Engineer: One leucine in a loop of the target draws contacts from all three binding loops of this nanobody. The target is the Cren protein from Ignisphaera aggregans, perhaps a single domain of it.
Target sequence: MGLKHKKYIYVARADGYYVKIRVLKSRTDEESRYMVIGPKVREPPLNAQVIREDQLPDKIKTELYTV
Starting nanobody: EVQLVESGGGLVQAGDSLRLSCTASGRTFSNYYSAWFRQAPGKEREFVSVISWSSGSTDYADSVRGRFSISADSAKNTVYLQMNSLKPEDTAVYYCAVLDRVRFGSMLTRDIYDHWGQGTQVTVSS

This is the structural model for those sequences.
């Protein structure tokens, strides 16, 4: 079962960059619900959703800083 | 505190142009985004256009893309909406809005904006 629309959002990092991630709503495990895509950008698209990194599992928060 | 005053609305005929202005007072824009929304009778307030003050990036609702143009003048603390090829379905109260803090959410969403003007009426007759 594939999603009809992939959901991409951006996460604001503490260093002022934003990172594109993919949300996989069908995944039951919270750590597998997110895929870090990148690259980091200074300003995401204006129509994009931006969230705080506090809303993410610790493993994903660590991955945000590898890109 | 930021106060926003829209102007430039009026009654025009289909095919005409209008230019709306939104002037901020109180403090200089250190904010990063200004937007226009509109509300037709019996409808929800809907996104029209947004500009990033820092990058100059813009976005538009599909219904106005190619006809409307947003711009900003930092010297005058003013944002403009140039509305060309107006249609009766553009009839609405037009509101300017500002986000002057760190961005979270989508810029197309009315709830993200901190400050709103009182609105200016645009009426397009057929």
Which leucine is it, and what surrounds it?

Analyst: Leu46 of the target, counting sequentially along each chain, as we do for the nanobody too. Beside it lie target residues Arg42, Glu43 and Pro44, then a strand running from Gln49 to Arg52. Everything said here about structure or binding is computed, and nothing has been measured.

Engineer: The first round has one replacement, D59L, in CDR2. What does the old residue do?

Analyst: Asp59 rests against the target's Leu46. With leucine there, the design is expected to be a stronger binder, so D59L is carried forward. Leu59 reaches both Leu46 and Asn47, although the binder's Val50 and Met107 lose their contacts with Leu46. The likely reason is that a greasy side chain suits a leucine better than a charged one.

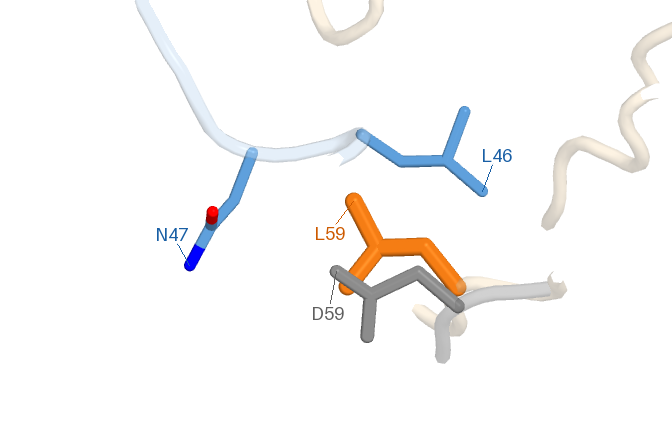
Close-up of D59L with target residues Leu46 and Asn47; the old side chain is gray, the new one orange and the target blue. Only one of the repeated predictions is pictured each time, with dashes for its possible hydrogen bonds; the text counts only contacts that most of the models share.

Engineer: Next come three replacements together: Y33T in CDR1, S55I in CDR2 and R103Y in CDR3.

Analyst: In the current lead, Tyr33 hydrogen-bonds to Glu43 and lies against Glu43 and Leu46. Ser55 also hydrogen-bonds to Glu43. The Arg103 side chain bonds to the backbone of Pro44, Pro45 and Ala48 and covers Leu46 and the target's Val50. The triple variant is expected to be a far weaker binder, and the lead stands. The model finds no dependable placement for it, so there are no new contacts to read. Threonine and isoleucine are poor substitutes for the polar contacts to Glu43, which may contribute, but the three changes can't be separated.

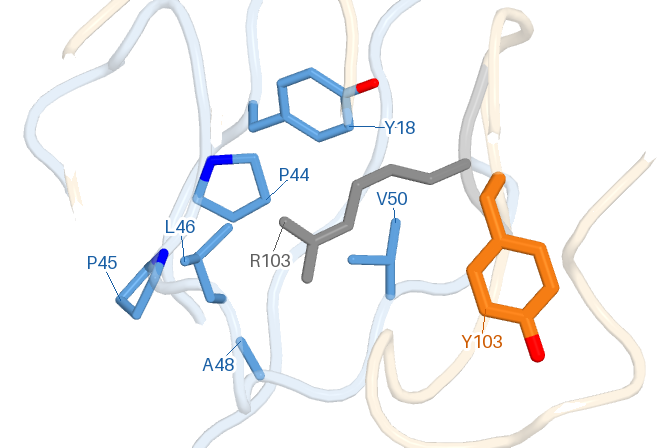
Close-up of R103Y with target residues Tyr18, Pro44, Pro45, Leu46, Ala48 and Val50.

Engineer: Now Y33M with S54Y. Tyr33 has the Glu43 and Leu46 contacts you describe; what about Ser54?

Analyst: Ser54, in CDR2, only grazes Glu43. This pair is expected to be a weaker binder than the current lead, so neither replacement is kept. Met33 still touches Glu43 and Leu46 but has no hydrogen bond, while Tyr54 covers Arg42 and Glu43. Met107 gains contact with Leu46, and Arg103 drops its bond to Pro44. Methionine can't replace the tyrosine's hydroxyl, a plausible cost, though the round doesn't isolate it.

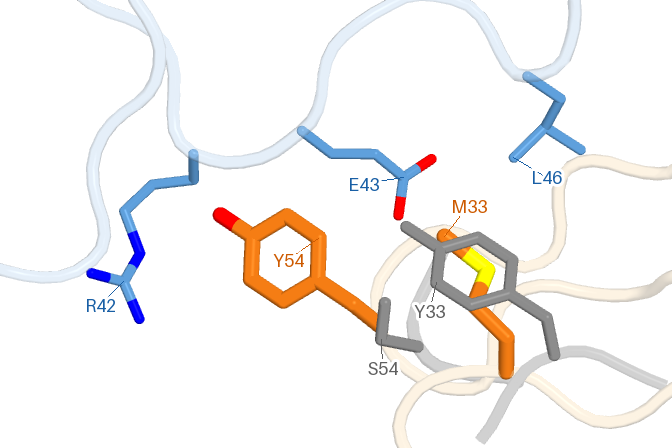
Close-up of Y33M and S54Y with target residues Arg42, Glu43 and Leu46.

Engineer: S57M is alone in its round. Ser57 is in CDR2, touching Leu46. Does a longer, greasier side chain change much?

Analyst: Hardly: the prediction puts the variant level with the current lead, which stays. Met57 touches Glu43 as well as Leu46. The extra contact brings no predicted gain, perhaps because part of it is greasy surface against a charged residue.

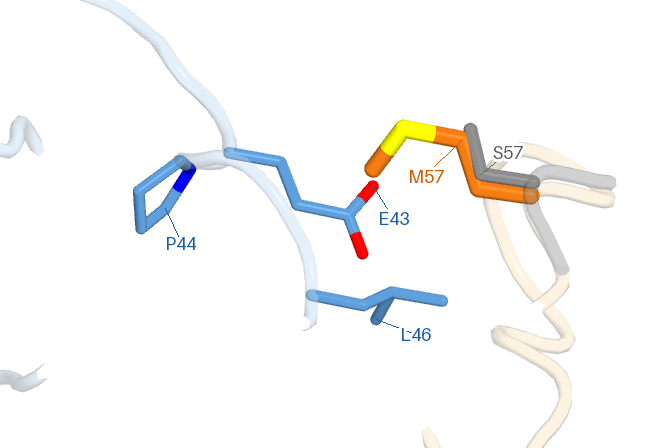
Close-up of S57M with target residues Glu43, Pro44 and Leu46.

Engineer: Then V102I, in CDR3. What is Val102 near?

Analyst: It sits at the edge of contact with Ala12 and Tyr18. Isoleucine is expected to bind about as well as valine here, and the lead is unchanged. Ile102 remains only marginally in touch with Tyr18. The two side chains are both greasy and similar in size, so a small effect is unsurprising.

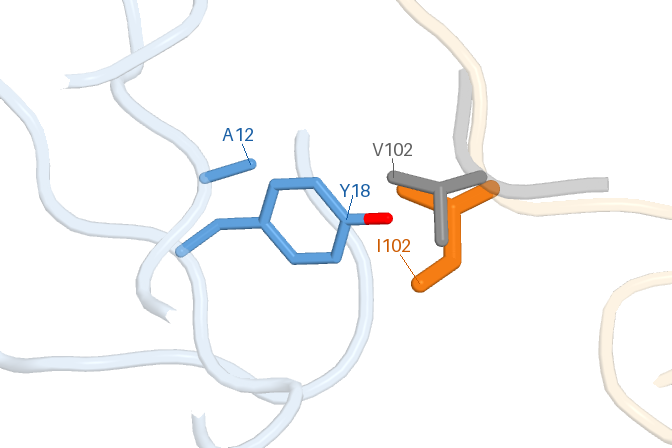
Close-up of V102I with target residues Ala12 and Tyr18.

Engineer: Back to position 57 with S57E, which puts a negative charge where serine meets Leu46.

Analyst: Again, no real difference in expected binding, and the current lead stays. The Glu57 side chain hydrogen-bonds to the backbone of Leu46 and lies against Pro45 and Leu46. Met107 also gains contact with Leu46, but Ser55 loses its hydrogen bond to Glu43. These gains and losses may roughly cancel.

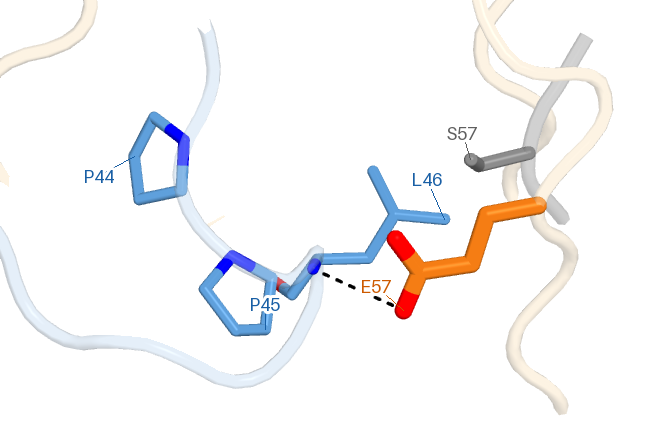
Close-up of S57E with target residues Pro44, Pro45 and Leu46.

Engineer: Another triple: Y33H, F104Y and M107V. Tyr33 we know. What do the two CDR3 residues touch?

Analyst: Phe104 covers Ala12, Ile51 and Arg52, while Met107 is just within reach of Leu46. Taken together, these replacements are expected to make a weaker binder, and none is carried forward. His33 keeps Leu46 but loses Glu43. Tyr104 holds all of phenylalanine's contacts, and Val107 sits more fully on Leu46. Elsewhere, Ser55 loses its bond to Glu43 and Arg103 its bond to Pro44. Fewer polar contacts with Glu43 could account for the drop, but no single change can be blamed.

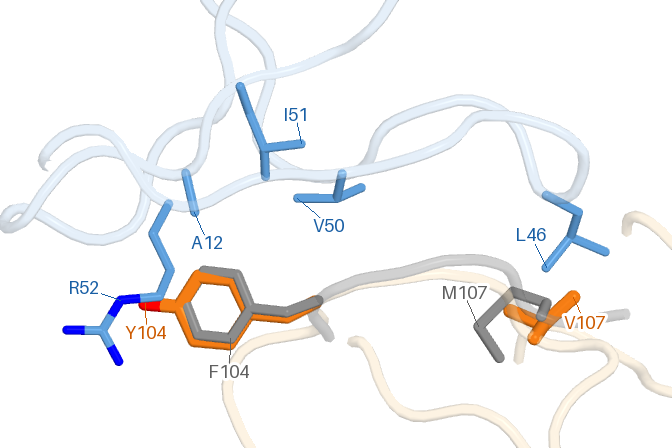
Close-up of F104Y and M107V with target residues Ala12, Leu46, Val50, Ile51 and Arg52.

Engineer: S54F and R103K come together. Ser54 grazes Glu43, and Arg103 makes those backbone bonds around Pro44, Pro45 and Ala48.

Analyst: This variant is expected to be a stronger binder and becomes the current lead, with both replacements carried forward. Phe54 covers Arg42 and Glu43. Lys103 gives up arginine's bonds and stays only loosely near Ala12, Val50, Ile51 and Arg52. The binder's Val50 regains Leu46, and Val102 now contacts Tyr18, including through a backbone hydrogen bond. Phe104 loses Ala12. An aromatic ring against Arg42 is a reasonable source of the gain, but the lysine may matter just as much.

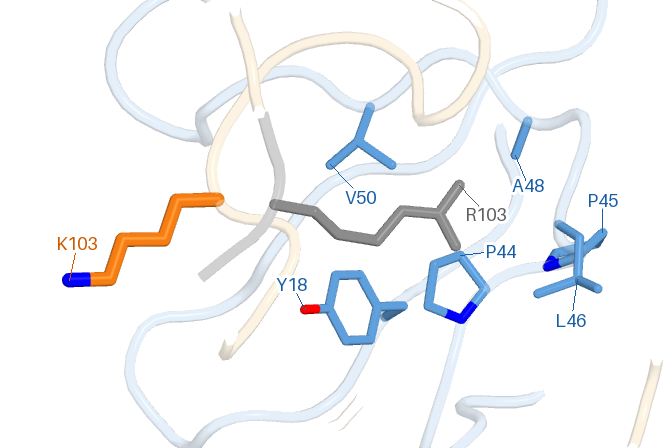
Close-up of R103K with target residues Tyr18, Pro44, Pro45, Leu46, Ala48 and Val50.

Engineer: On that new lead, S57L and S106Y. Ser57 touches Leu46; and Ser106?

Analyst: Ser106, in CDR3, is only marginally in contact with Ala48 and Gln49. The double variant is expected to be a much weaker binder, so the lead holds. Leu57 still meets Leu46, and Tyr106 lies against Ala48 and Gln49. The binder's Val50 loses Leu46, and Phe54 loses Arg42. Those losses seem too modest to explain so large a drop, and the two replacements can't be told apart.

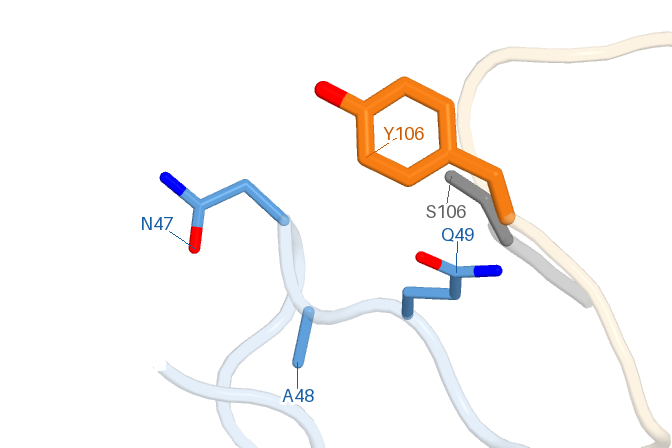
Close-up of S106Y with target residues Asn47, Ala48 and Gln49.

Engineer: Three more at once: V50L and S52Y in CDR2, with M107W in CDR3.

Analyst: Val50 and Met107 both press on Leu46, and Ser52 hydrogen-bonds to Glu43. The combination is expected to be a far weaker binder than the current lead, which remains. No trustworthy pose emerges, so the new contacts are unknown. All three side chains grow, and crowding around Leu46 and Glu43 is a fair suspicion, but which one matters is open.

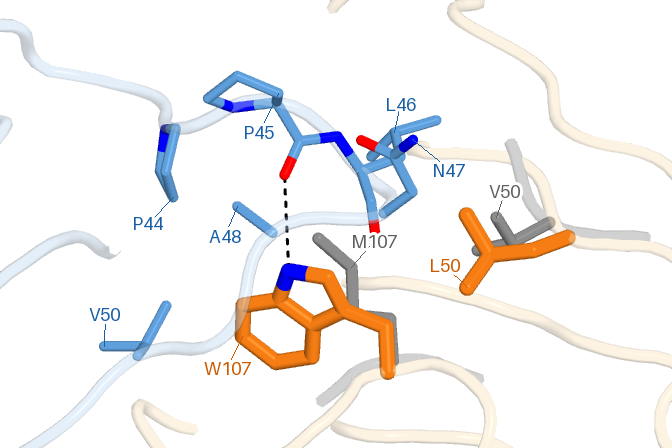
Close-up of M107W and V50L with target residues Pro44, Pro45, Leu46, Asn47, Ala48 and Val50.

Engineer: S55K by itself: a positive charge in place of the serine that hydrogen-bonds to Glu43.

Analyst: The change is expected to leave binding about where it is, and the lead is kept. Lys55 lies against Glu43 without the hydrogen bond, and Ser57 loses Leu46. Attraction between opposite charges may make up for what is lost.

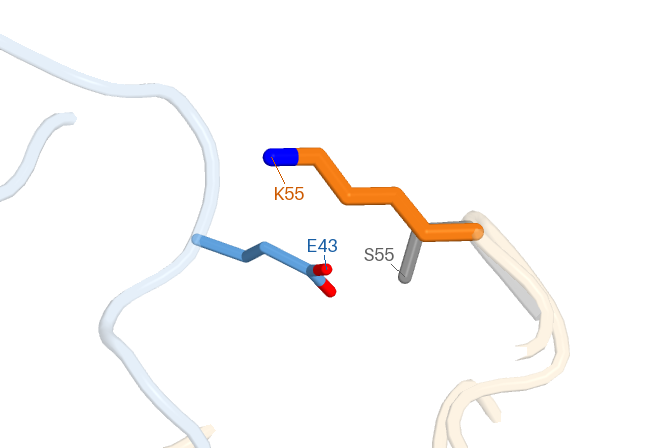
Close-up of S55K with target residue Glu43.

Engineer: And S106T, with Ser106 at the fringe of Ala48 and Gln49?

Analyst: Predicted binding is essentially the same, so serine stays in the lead. Thr106 makes the same marginal contacts. Both residues are small and carry a hydroxyl, which fits the flat result.

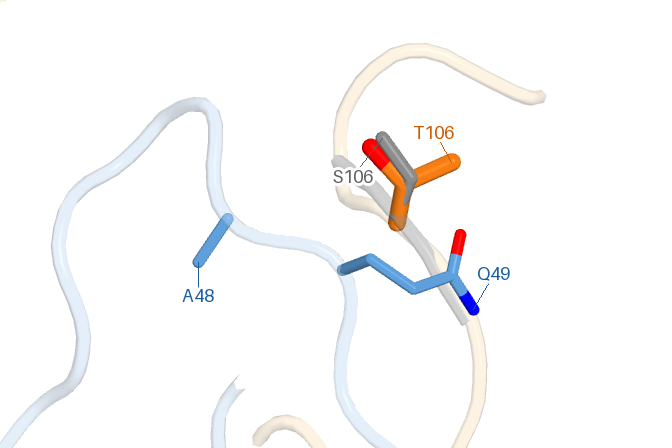
Close-up of S106T with target residues Ala48 and Gln49.

Engineer: Position 57 again, this time S57F. Could a ring sit well on Leu46?

Analyst: Serine already touches that leucine. With phenylalanine, the design is expected to be a far weaker binder, and the current lead stands. The model can't place this variant with confidence. The aromatic ring may be too bulky here, since the slimmer methionine and glutamate are tolerated.

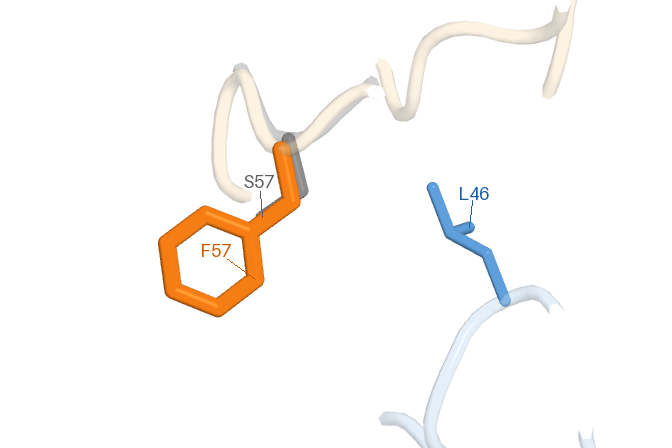
Close-up of S57F with target residue Leu46.

Engineer: Next, S55D, G105A and S106A together. What does Gly105 contribute?

Analyst: Gly105, in CDR3, pairs backbone to backbone with the target's Val50. Ser55 bonds to Glu43, and Ser106 is marginal. The triple is expected to be a much weaker binder, and nothing is carried forward. Its pose is too uncertain to show contacts. Asp55 would put a negative charge near negative Glu43, a likely problem, though the other two changes can't be cleared.

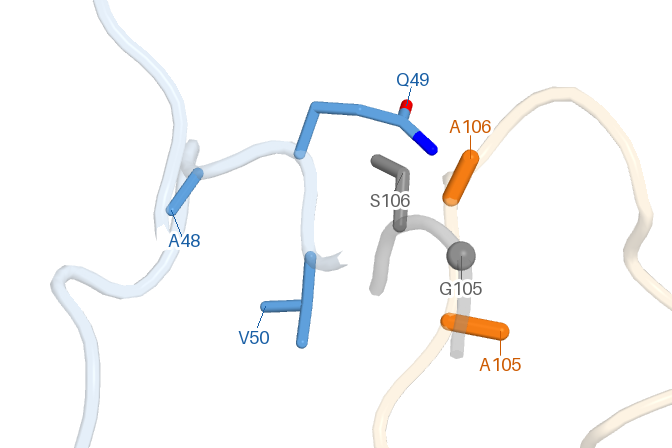
Close-up of S106A and G105A, with the variant laid onto the earlier design's pose, and target residues Ala48, Gln49 and Val50.

Engineer: G105A returns with V102I and F104R. What are the old contacts now?

Analyst: Val102 makes a backbone hydrogen bond to Tyr18 and touches Tyr18, Pro44 and the target's Val50. Phe104 covers Ile51 and Arg52, and Gly105 keeps its pairing. The new combination is expected to be a stronger binder, and all three replacements enter the current lead. Ile102 and Ala105 preserve the contacts of the residues they replace. Arg104 sits close to Arg52, a like charge that should not help by itself. Arg101 gains contact with Gly16, while the binder's Val50 loses Leu46. The contacts don't explain the improvement.

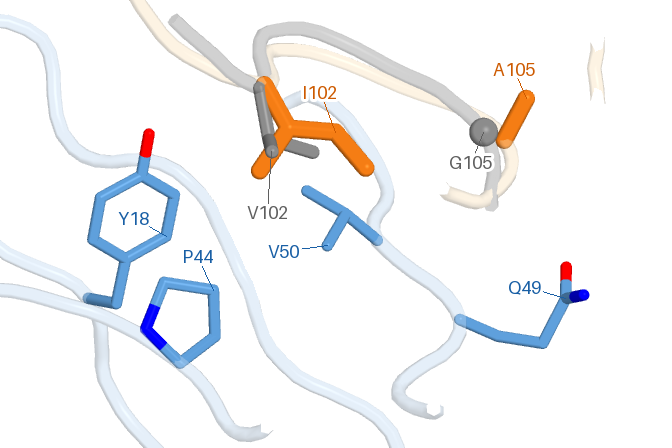
Close-up of V102I and G105A with target residues Tyr18, Pro44, Gln49 and Val50.

Engineer: S55K again, on this newer lead. Ser55 still bonds to Glu43?

Analyst: It does. This time lysine is expected to make a far weaker binder, so serine stays. No reliable pose is available. The same replacement is neutral on the earlier lead, so its effect seems to depend on the surrounding sequence, and the contacts don't say how.

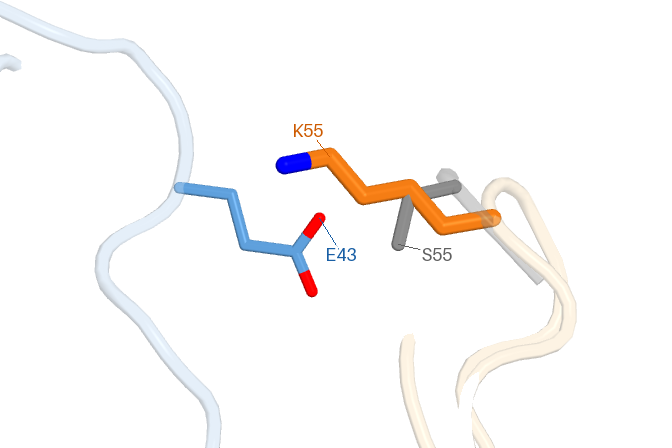
Close-up of S55K with target residue Glu43.

Engineer: So where does the design end up?

Analyst: The best design carries D59L, S54F, R103K, V102I, F104R and G105A. It is expected to be a far stronger binder than the starting nanobody.
Final nanobody: EVQLVESGGGLVQAGDSLRLSCTASGRTFSNYYSAWFRQAPGKEREFVSVISWFSGSTLYADSVRGRFSISADSAKNTVYLQMNSLKPEDTAVYYCAVLDRIKRASMLTRDIYDHWGQGTQVTVSS

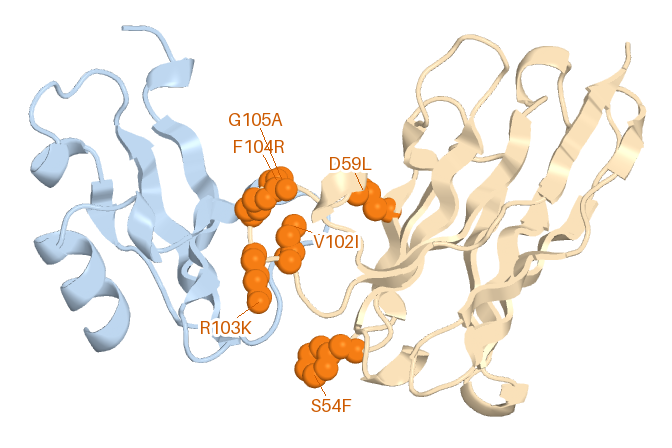
The whole final complex, with the target pale blue, the binder pale orange and the side chains that differ from the start shown as orange spheres.

Engineer: What does this target want from a binder?

Analyst: The predictions favor a greasy contact on Leu46. Leucine at binder position 59 is the clearest case, because it is tested alone and improves on aspartate. Met107 also serves Leu46; valine and tryptophan there appear only in weaker combinations.

Glu43 favors uncharged side chains that can hydrogen-bond: Tyr33, Ser52 and Ser55. Every round that changes Tyr33 is predicted weaker, but never with that change alone. Lysine at 55 is risky, and aspartate is suspect.

Near Arg42, an aromatic residue at 54 looks useful. Phenylalanine arrives in a stronger pair and tyrosine in a weaker one, so that remains tentative.

Position 57 tolerates serine, methionine or glutamate, but phenylalanine should be avoided; leucine is unresolved. Position 106 accepts serine or threonine, while tyrosine and alanine fail only in company.

Along the strand, position 102 suits valine or isoleucine beside Tyr18, and 105 can be glycine or alanine while its backbone pairs with the target's Val50. Lysine at 103 and arginine at 104 each come with a stronger combination, but their own contributions are unproven.